A nanobody against an HPt domain-containing protein

The binder covered a mostly helical surface of an HPt domain-containing protein from Desulfovibrionales, where hydrophobic side chains lay among charged ones, along with a short loop and the tail of the chain.

Target sequence: MLGLFETQARERMVQLKAAQAAWDVTAARLCLHSLVNISGAVHAYGMSEQTKALGDAVKNDDRDMAGQLLEALEREVDLVLRQVVVLLAALAKDPASVWDAVLPD

Starting nanobody: QVQLVESGGGLVQPRGSLRLSCAASGFTDDIVAISWYRQAPGKEREMVSTILFRLSMTNYSDSVKGRFTISRDNAKNTVYLHMNSLKPEDTAVYYCNALTEDGNPWGQGTQVTVSS

Computed backbone of the complex, before any changes:
Amino acid sequence: MLGLFETQARERMVQLKAAQAAWDVTAARLCLHSLVNISGAVHAYGMSEQTKALGDAVKNDDRDMAGQLLEALEREVDLVLRQVVVLLAALAKDPASVWDAVLPD
Amino acid sequence: QVQLVESGGGLVQPRGSLRLSCAASGFTDDIVAISWYRQAPGKEREMVSTILFRLSMTNYSDSVKGRFTISRDNAKNTVYLHMNSLKPEDTAVYYCNALTEDGNPWGQGTQVTVSS
């Protein structure tokens, strides 16, 4: 579950940055919809809220706000991924640990 | 590095309530999870509850499910354990532990005693 989140989140962020650089609203909204789903599935609610805010800015054609919100989202995704890496490493060291019990499905 | 300080322990009657605090300081952005553990006299230390920080997930041991709630105040870097319907078997030293990038520091513990 968390390994799939890591791969998908990294891939979607690369795609989102390219879409916003080209101001391809259709592609950006698809990436953002995927990021909302990915973040929600692992209860990364801070990431999800920022993704939704960026989605609103893109929908409203607010390129300045979308740029600011993309930078904020990049920082949040980096923090989430760092913590996912730490959690995965801890589970690898002690598969019977309590951390195993808090992971979704 | 992260430091943890527990507080809020004490003597309480059966069916009473208590709130423990685990205050984190230092590089708190490194914290992935905080867990409460407890150790009763003559017993091994056991997990009570865990909260993940950025993934907003919580878990509880079966013995405390429905009676204890773990929560977090992001602004204060503090995790709480709200203990309700306390029983004599909840008597223990309660410790918090952090999972971080650089290690798994423990607090020094706070005593909870449930007596009639």
């Amino acid at each position: 579950m968390l390994g799939l989140f890591e791969t998908q989140a990294r891939e979607r962020m690369v795609q989102l940055k390219a879409a916003q650089a080209a101001w391809d609203v259709t592609a950006a909204r698809l990436c953002l919809h995927s990021l909302v789903n990915i973040s929600g599935a692992v209860h990364a609610y801070g990431m999800s809220e920022q993704t939704k805010a960026l989605g609103d800015a893109v929908k409203n054609d607010d390129r300045d706000m979308a740029g600011q919100l993309l930078e904020a989202l990049e920082r949040e995704v980096d923090l989430v991924l760092r913590q996912v890496v730490v959690l995965l490493a801890a589970l690898a060291k002690d598969p019977a640990s309590v951390w195993d019990a808090v992971l979704p499905d | 590095q992260v430091q943890l300080v527990e507080s809020g322990g004490g003597l309480v009657q059966p069916r009473g309530s208590l709130r423990l605090s685990c205050a984190a300081s230092g590089f708190t952005d490194d914290i992935v999870a905080i867990s409460w553990y407890r150790q009763a006299p003559g017993k091994e230390r056991e997990m009570v509850s865990t909260i993940l920080f950025r993934l907003s997930m919580t878990n509880y041991s079966d013995s405390v499910k429905g009676r204890f709630t773990i929560s977090r105040d992001n602004a204060k870097n503090t995790v709480y354990l709200h203990m309700n319907s306390l029983k004599p078997e909840d008597t223990a030293v309660y410790y918090c532990n952090a999972l971080t990038e650089d290690g798994n520091p423990w607090g020094q513990g706070t005593q909870v005693t449930v007596s009639s």

All structures and binding outcomes here were computed predictions, and none was measured in an experiment. Residues are numbered sequentially along each chain, not by an antibody scheme. Each design was made from the running best and compared with it. Swapped residues always belong to the binder, and the residues they touch to the target.

1. S56Q changed a CDR2 serine that rested against the target's H43 and Y45. The predicted verdict was unchanged binding, and the start remained the running best. Glutamine kept only the Y45 contact, so its extra length apparently offered nothing.

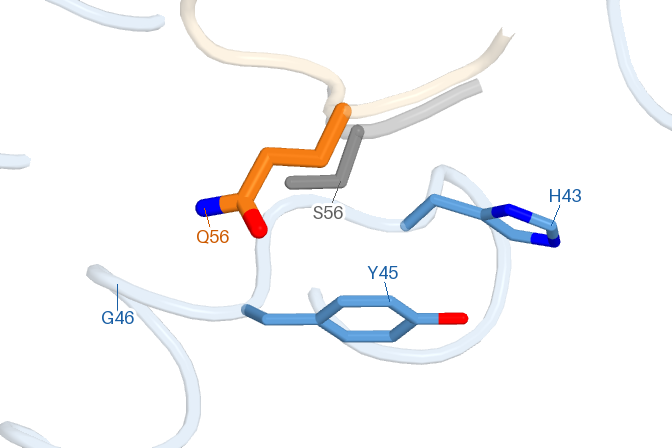
S56Q near target H43, Y45 and G46, with the old side chain gray, the new one orange and target residues blue. Only one of the repeated predictions is pictured each time, with dashes for its possible hydrogen bonds; the text counts only contacts that most of the models share.

2. T100E replaced a CDR3 threonine that only grazed the target's V86. In predicted binding it was neither a gain nor a loss, and it was not kept. Glutamate grazed V86 too, probably sitting too far out for its charge to matter.

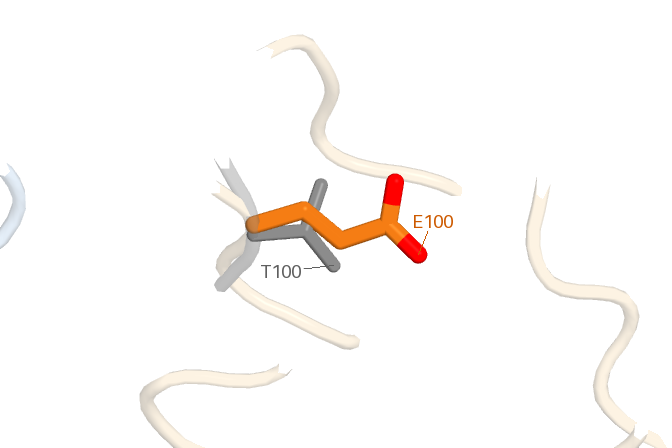
T100E, with no target residue close enough to draw.

3. T50I altered a CDR2 threonine lying against the target's W99 and V102. With it in place, the binder was expected to bind about the same, so the running best stood. Isoleucine touched V98 and W99, but the binder's A33 and L99 lost W99 and its M47 lost V98. The added hydrophobic bulk seemed merely to trade contacts.

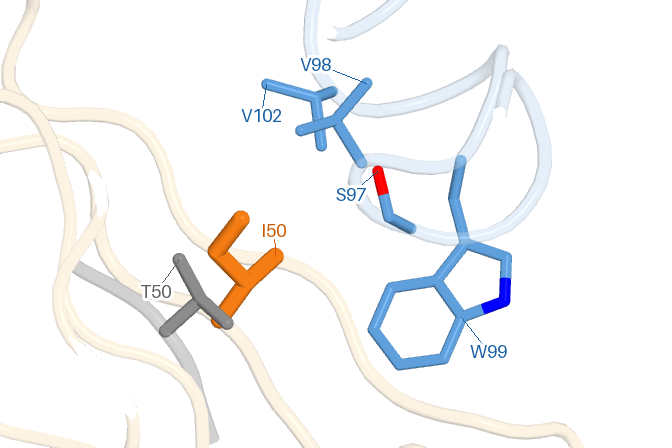
T50I beside target V98, W99 and V102.

4. R54N replaced a CDR2 arginine that formed a salt bridge with the target's E76, lay along L79, V80 and Q83, and made a backbone hydrogen bond to Q83. Predicted affinity decreased, and the swap was dropped. The binder could not be placed reliably. Short, neutral asparagine presumably could not span that surface or pair with E76.

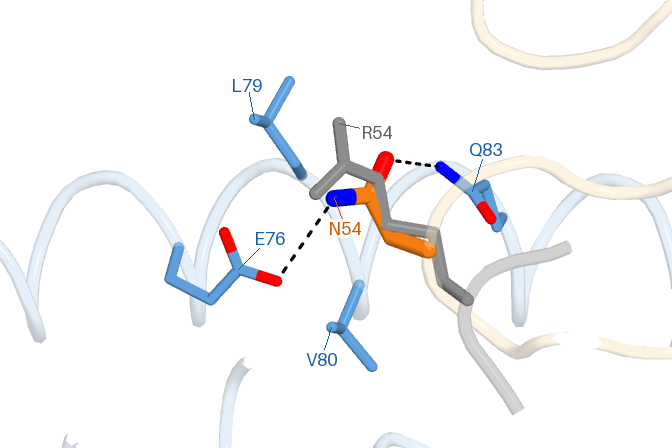
R54N with target E76, L79, V80 and Q83.

5. S56Q and M57K were combined in CDR2, where serine touched the target's H43 and Y45, and methionine touched V42, H43 and P104. According to the model, the pair likely had no effect on binding, and it was set aside. Q56 touched Y45, while K57 met H43 and V102 and hydrogen-bonded to the L103 backbone. The binder's E101 lost its salt bridge with target R82, perhaps cancelling any gain.

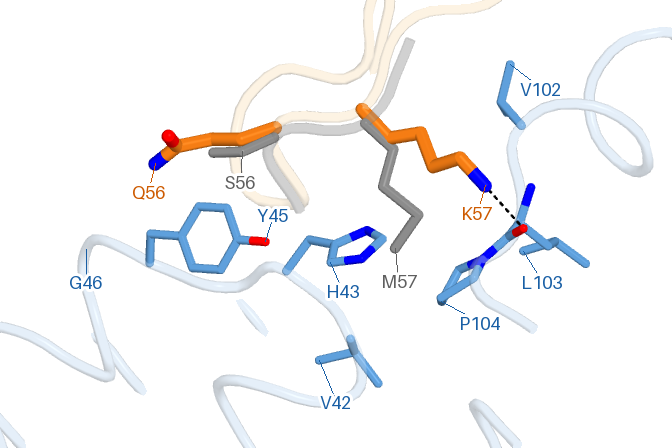
S56Q and M57K near target V42, H43, Y45 and V102 to P104.

6. L55N changed a CDR2 leucine nestled against the target's V42 and V84. The computed verdict was greatly reduced binding, and leucine stayed. No dependable pose emerged. A polar amide was probably a poor partner for valines, which offer no side-chain hydrogen bonds to replace those it makes with water.

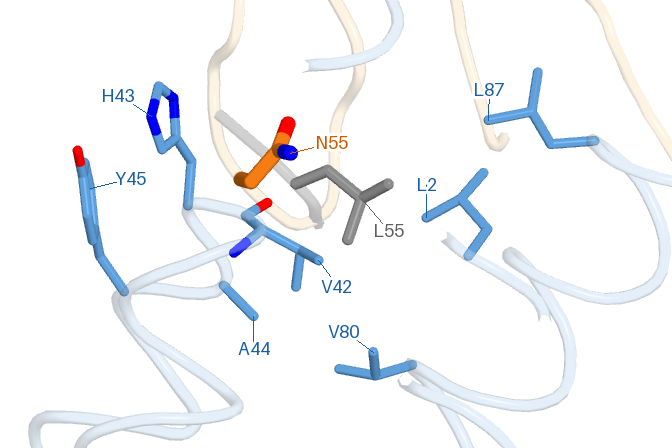
L55N laid onto the earlier pose, near target V42, A44, V80 and L87.

7. L52G removed a CDR2 side chain that touched the target's V102. In predicted binding this was a large improvement, and the design became the running best. Glycine only brushed Q83, but the pose shifted. The binder's L55 gained A44 and a backbone hydrogen bond to Q83, and its V32 traded V86 for R82. Its I31 lost a hydrogen bond to Q83, and its A33 left W99. Less bulk, or a more flexible backbone, may have let CDR2 settle more comfortably.

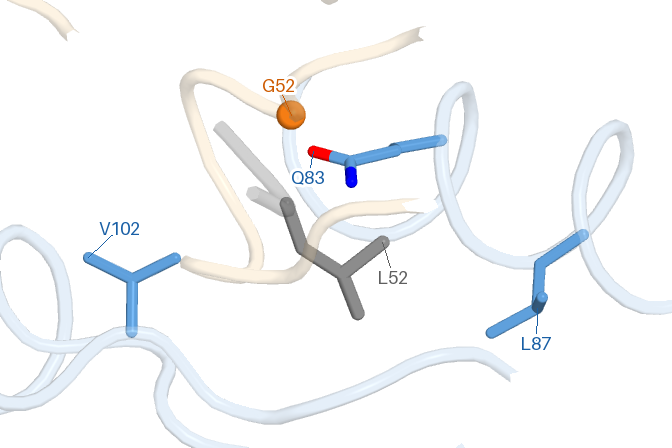
L52G among target Q83, L87 and V102.

8. S56Q was tried on the L52G background, where serine touched the target's Y45 and made backbone-to-backbone hydrogen bonds with H43 and V102. With glutamine in place, the binder was predicted to bind worse, and the swap was dropped. All those contacts survived, while the binder's L55 exchanged A44 for V80. That small change did not clearly explain the loss.

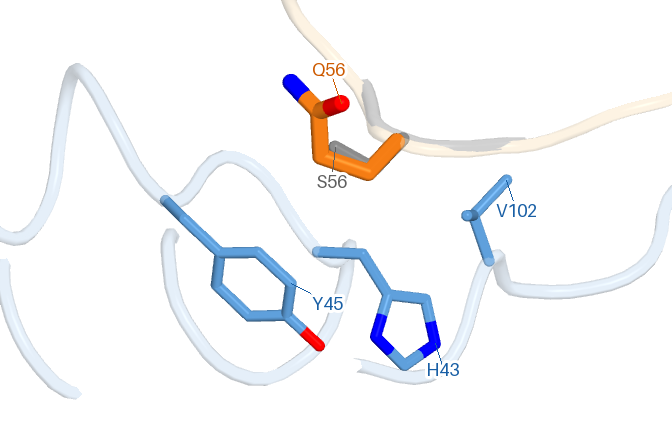
S56Q beside target H43, Y45 and V102.

9. R54F replaced the arginine that still paired with the target's E76, covered L79 and V80, and hydrogen-bonded through its backbone to Q83. Computed affinity fell sharply, so arginine stayed. The pose was too uncertain to interpret. An aromatic ring can cover hydrophobic surface, but it likely could not stand in for arginine's reach and charged tip.

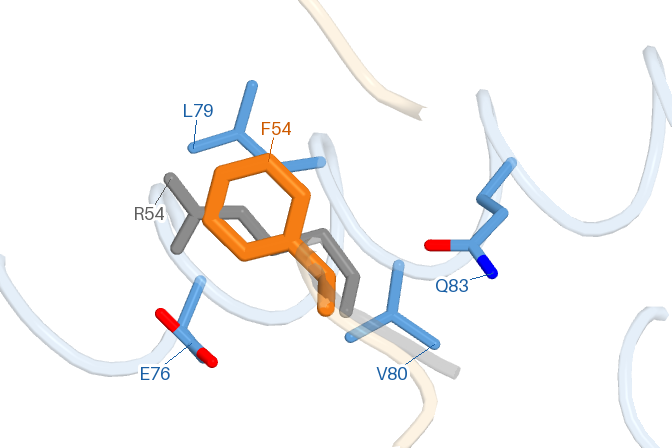
R54F with target E76, L79, V80 and Q83.

10. L55K changed the leucine that now touched the target's V42, A44, Q83 and V84, with a backbone hydrogen bond to Q83. The model indicated that binding was likely much diminished, and the swap was discarded. It found no trustworthy placement. As with asparagine, the probable cost was burying a water-loving group in a hydrophobic site.

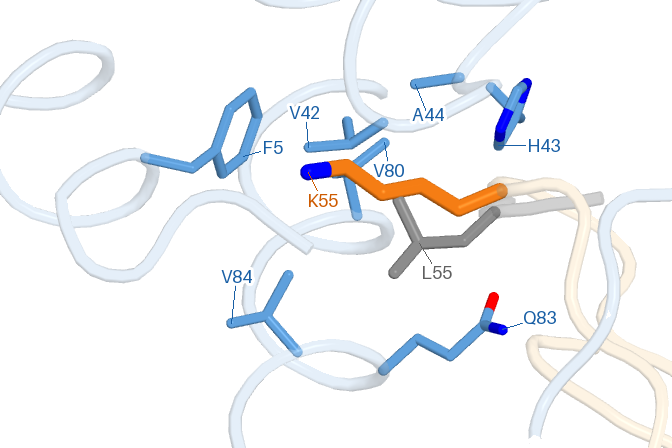
L55K laid onto the earlier pose, near target V42, A44, Q83 and V84.

11. R54K exchanged one positive residue for another at the position contacting the target's E76, L79, V80 and Q83. The predicted verdict was greatly reduced binding, and the running best stood. Lysine kept the salt bridge, the packing and the backbone hydrogen bond, so the contacts did not explain the drop. Arginine's flat guanidinium group may have fitted in a way that lysine's compact amine could not.

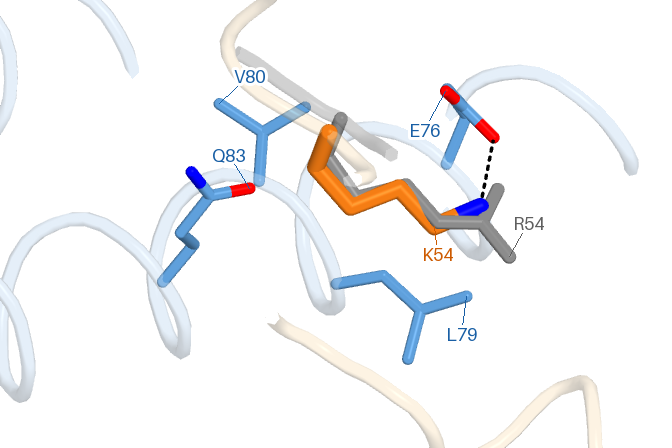
R54K with target E76, L79, V80 and Q83.

12. M57K replaced a methionine that, in the L52G pose, lay against the target's W99 and D100. In predicted binding it was an improvement, giving a new running best with L52G and M57K. Lysine touched H43 and V102, hydrogen-bonded to the L103 backbone and formed a salt bridge with D105. The pose shifted again: the binder's D30 paired with R82, its I31 and V32 returned to their starting contacts, and its L55 lost A44 and the hydrogen bond to Q83. A long, positive side chain plausibly suited the acidic tail, though the neutral result of design 5 suggested that context mattered.

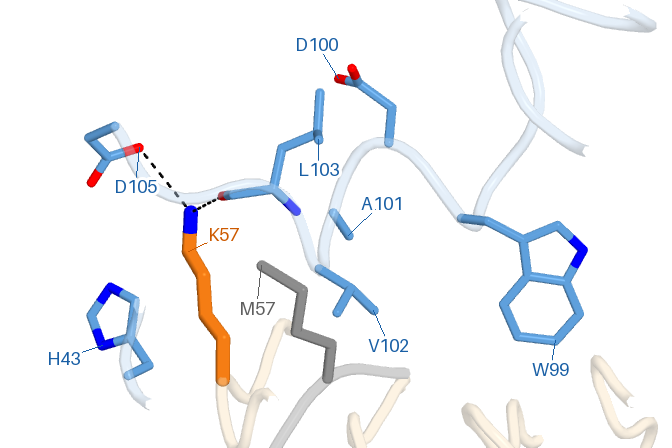
M57K among target H43, W99, D100, V102, L103 and D105.

13. G52H put a side chain back where glycine skimmed the target's V102. With histidine in place, the binder was expected to bind far worse, and glycine stayed. No convincing pose was found. Since leucine had also fared much worse than glycine, the loop probably needed space or flexibility here.

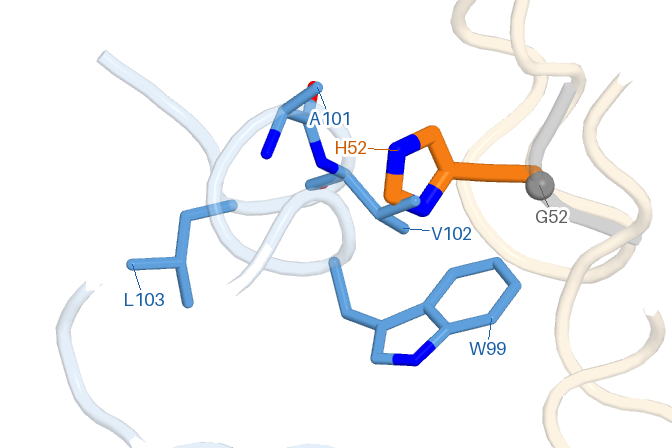
G52H laid onto the earlier pose, near target W99, A101, V102 and L103.

14. S56Q and N59R were made together in CDR2. Serine touched the target's Y45 and shared a backbone hydrogen bond with H43, while asparagine touched A101. Predicted affinity increased, and both swaps joined the running best. Q56 kept serine's contacts, R59 held A101 and added a salt bridge with D100, and the binder's T50 gained A101. The new charge pair was a plausible reason, but neither swap was tested alone on this background, so the credit could not be assigned.

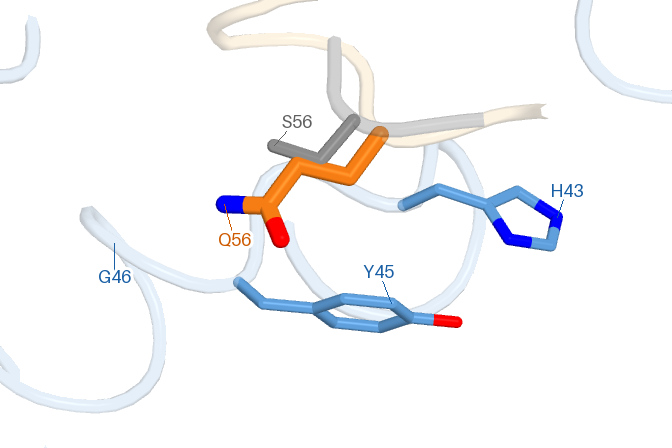
S56Q near target H43, Y45 and G46.

15. R54M replaced the arginine that bridged to the target's E76 and ran along L79, V80 and Q83, its backbone still hydrogen-bonded to Q83. By the model's account, binding was likely much weakened, and the swap was dropped. The binder's position became uncertain. Methionine resembles arginine's greasy stem but lacks its tip, which again pointed to the guanidinium group.

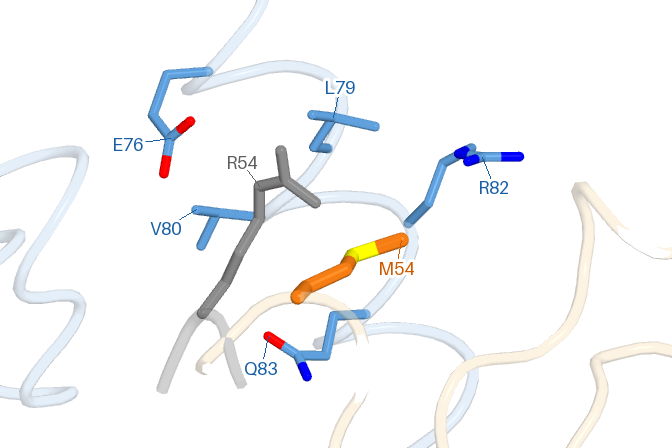
R54M with target E76, L79, V80, R82 and Q83.

16. L55K was tried where leucine now sat among the target's L2, V42, V84 and V102. The computed verdict was greatly reduced binding, and the running best was unchanged. No reliable pose appeared, probably because these hydrophobic neighbors offered nothing to offset a buried charge.

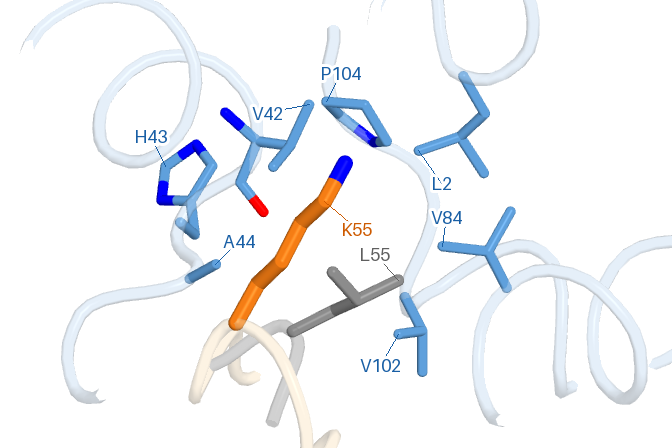
L55K laid onto the earlier pose, near target L2, V42, V84 and V102.

The best overall was design 14, carrying L52G, S56Q, M57K and N59R. It was predicted to bind far better than the start, with a confidently modelled interface.

Final nanobody: QVQLVESGGGLVQPRGSLRLSCAASGFTDDIVAISWYRQAPGKEREMVSTIGFRLQKTRYSDSVKGRFTISRDNAKNTVYLHMNSLKPEDTAVYYCNALTEDGNPWGQGTQVTVSS

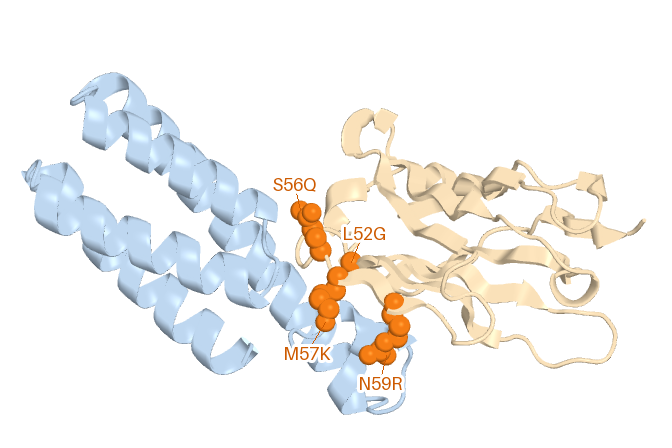
The final complex, with the target pale blue, the binder pale orange and the changed side chains as orange spheres.

Against this target, the predictions favored an interface built around CDR2. Binder position 54 needed arginine, reaching across the target's L79 and V80 to E76, and even lysine fell far short. Position 55 favored leucine in the hydrophobic site around target V42 and V84, although other hydrophobic residues went untested. Position 52 did best as glycine. Long, positive side chains at 57 and 59 appeared to suit the target's acidic tail, with the evidence for 59 coming only from a paired swap. Position 56 held target H43 through its backbone, and glutamine showed no benefit alone.

Around this core, the binder's L99 covered target V86, L87, A90 and W99, and its E101 paired with R82, though neither was varied. The swaps at 50 and 100 brought no predicted gain. Above all, the predictions argued against bulk at 52, replacing arginine at 54, and polar or charged side chains at 55.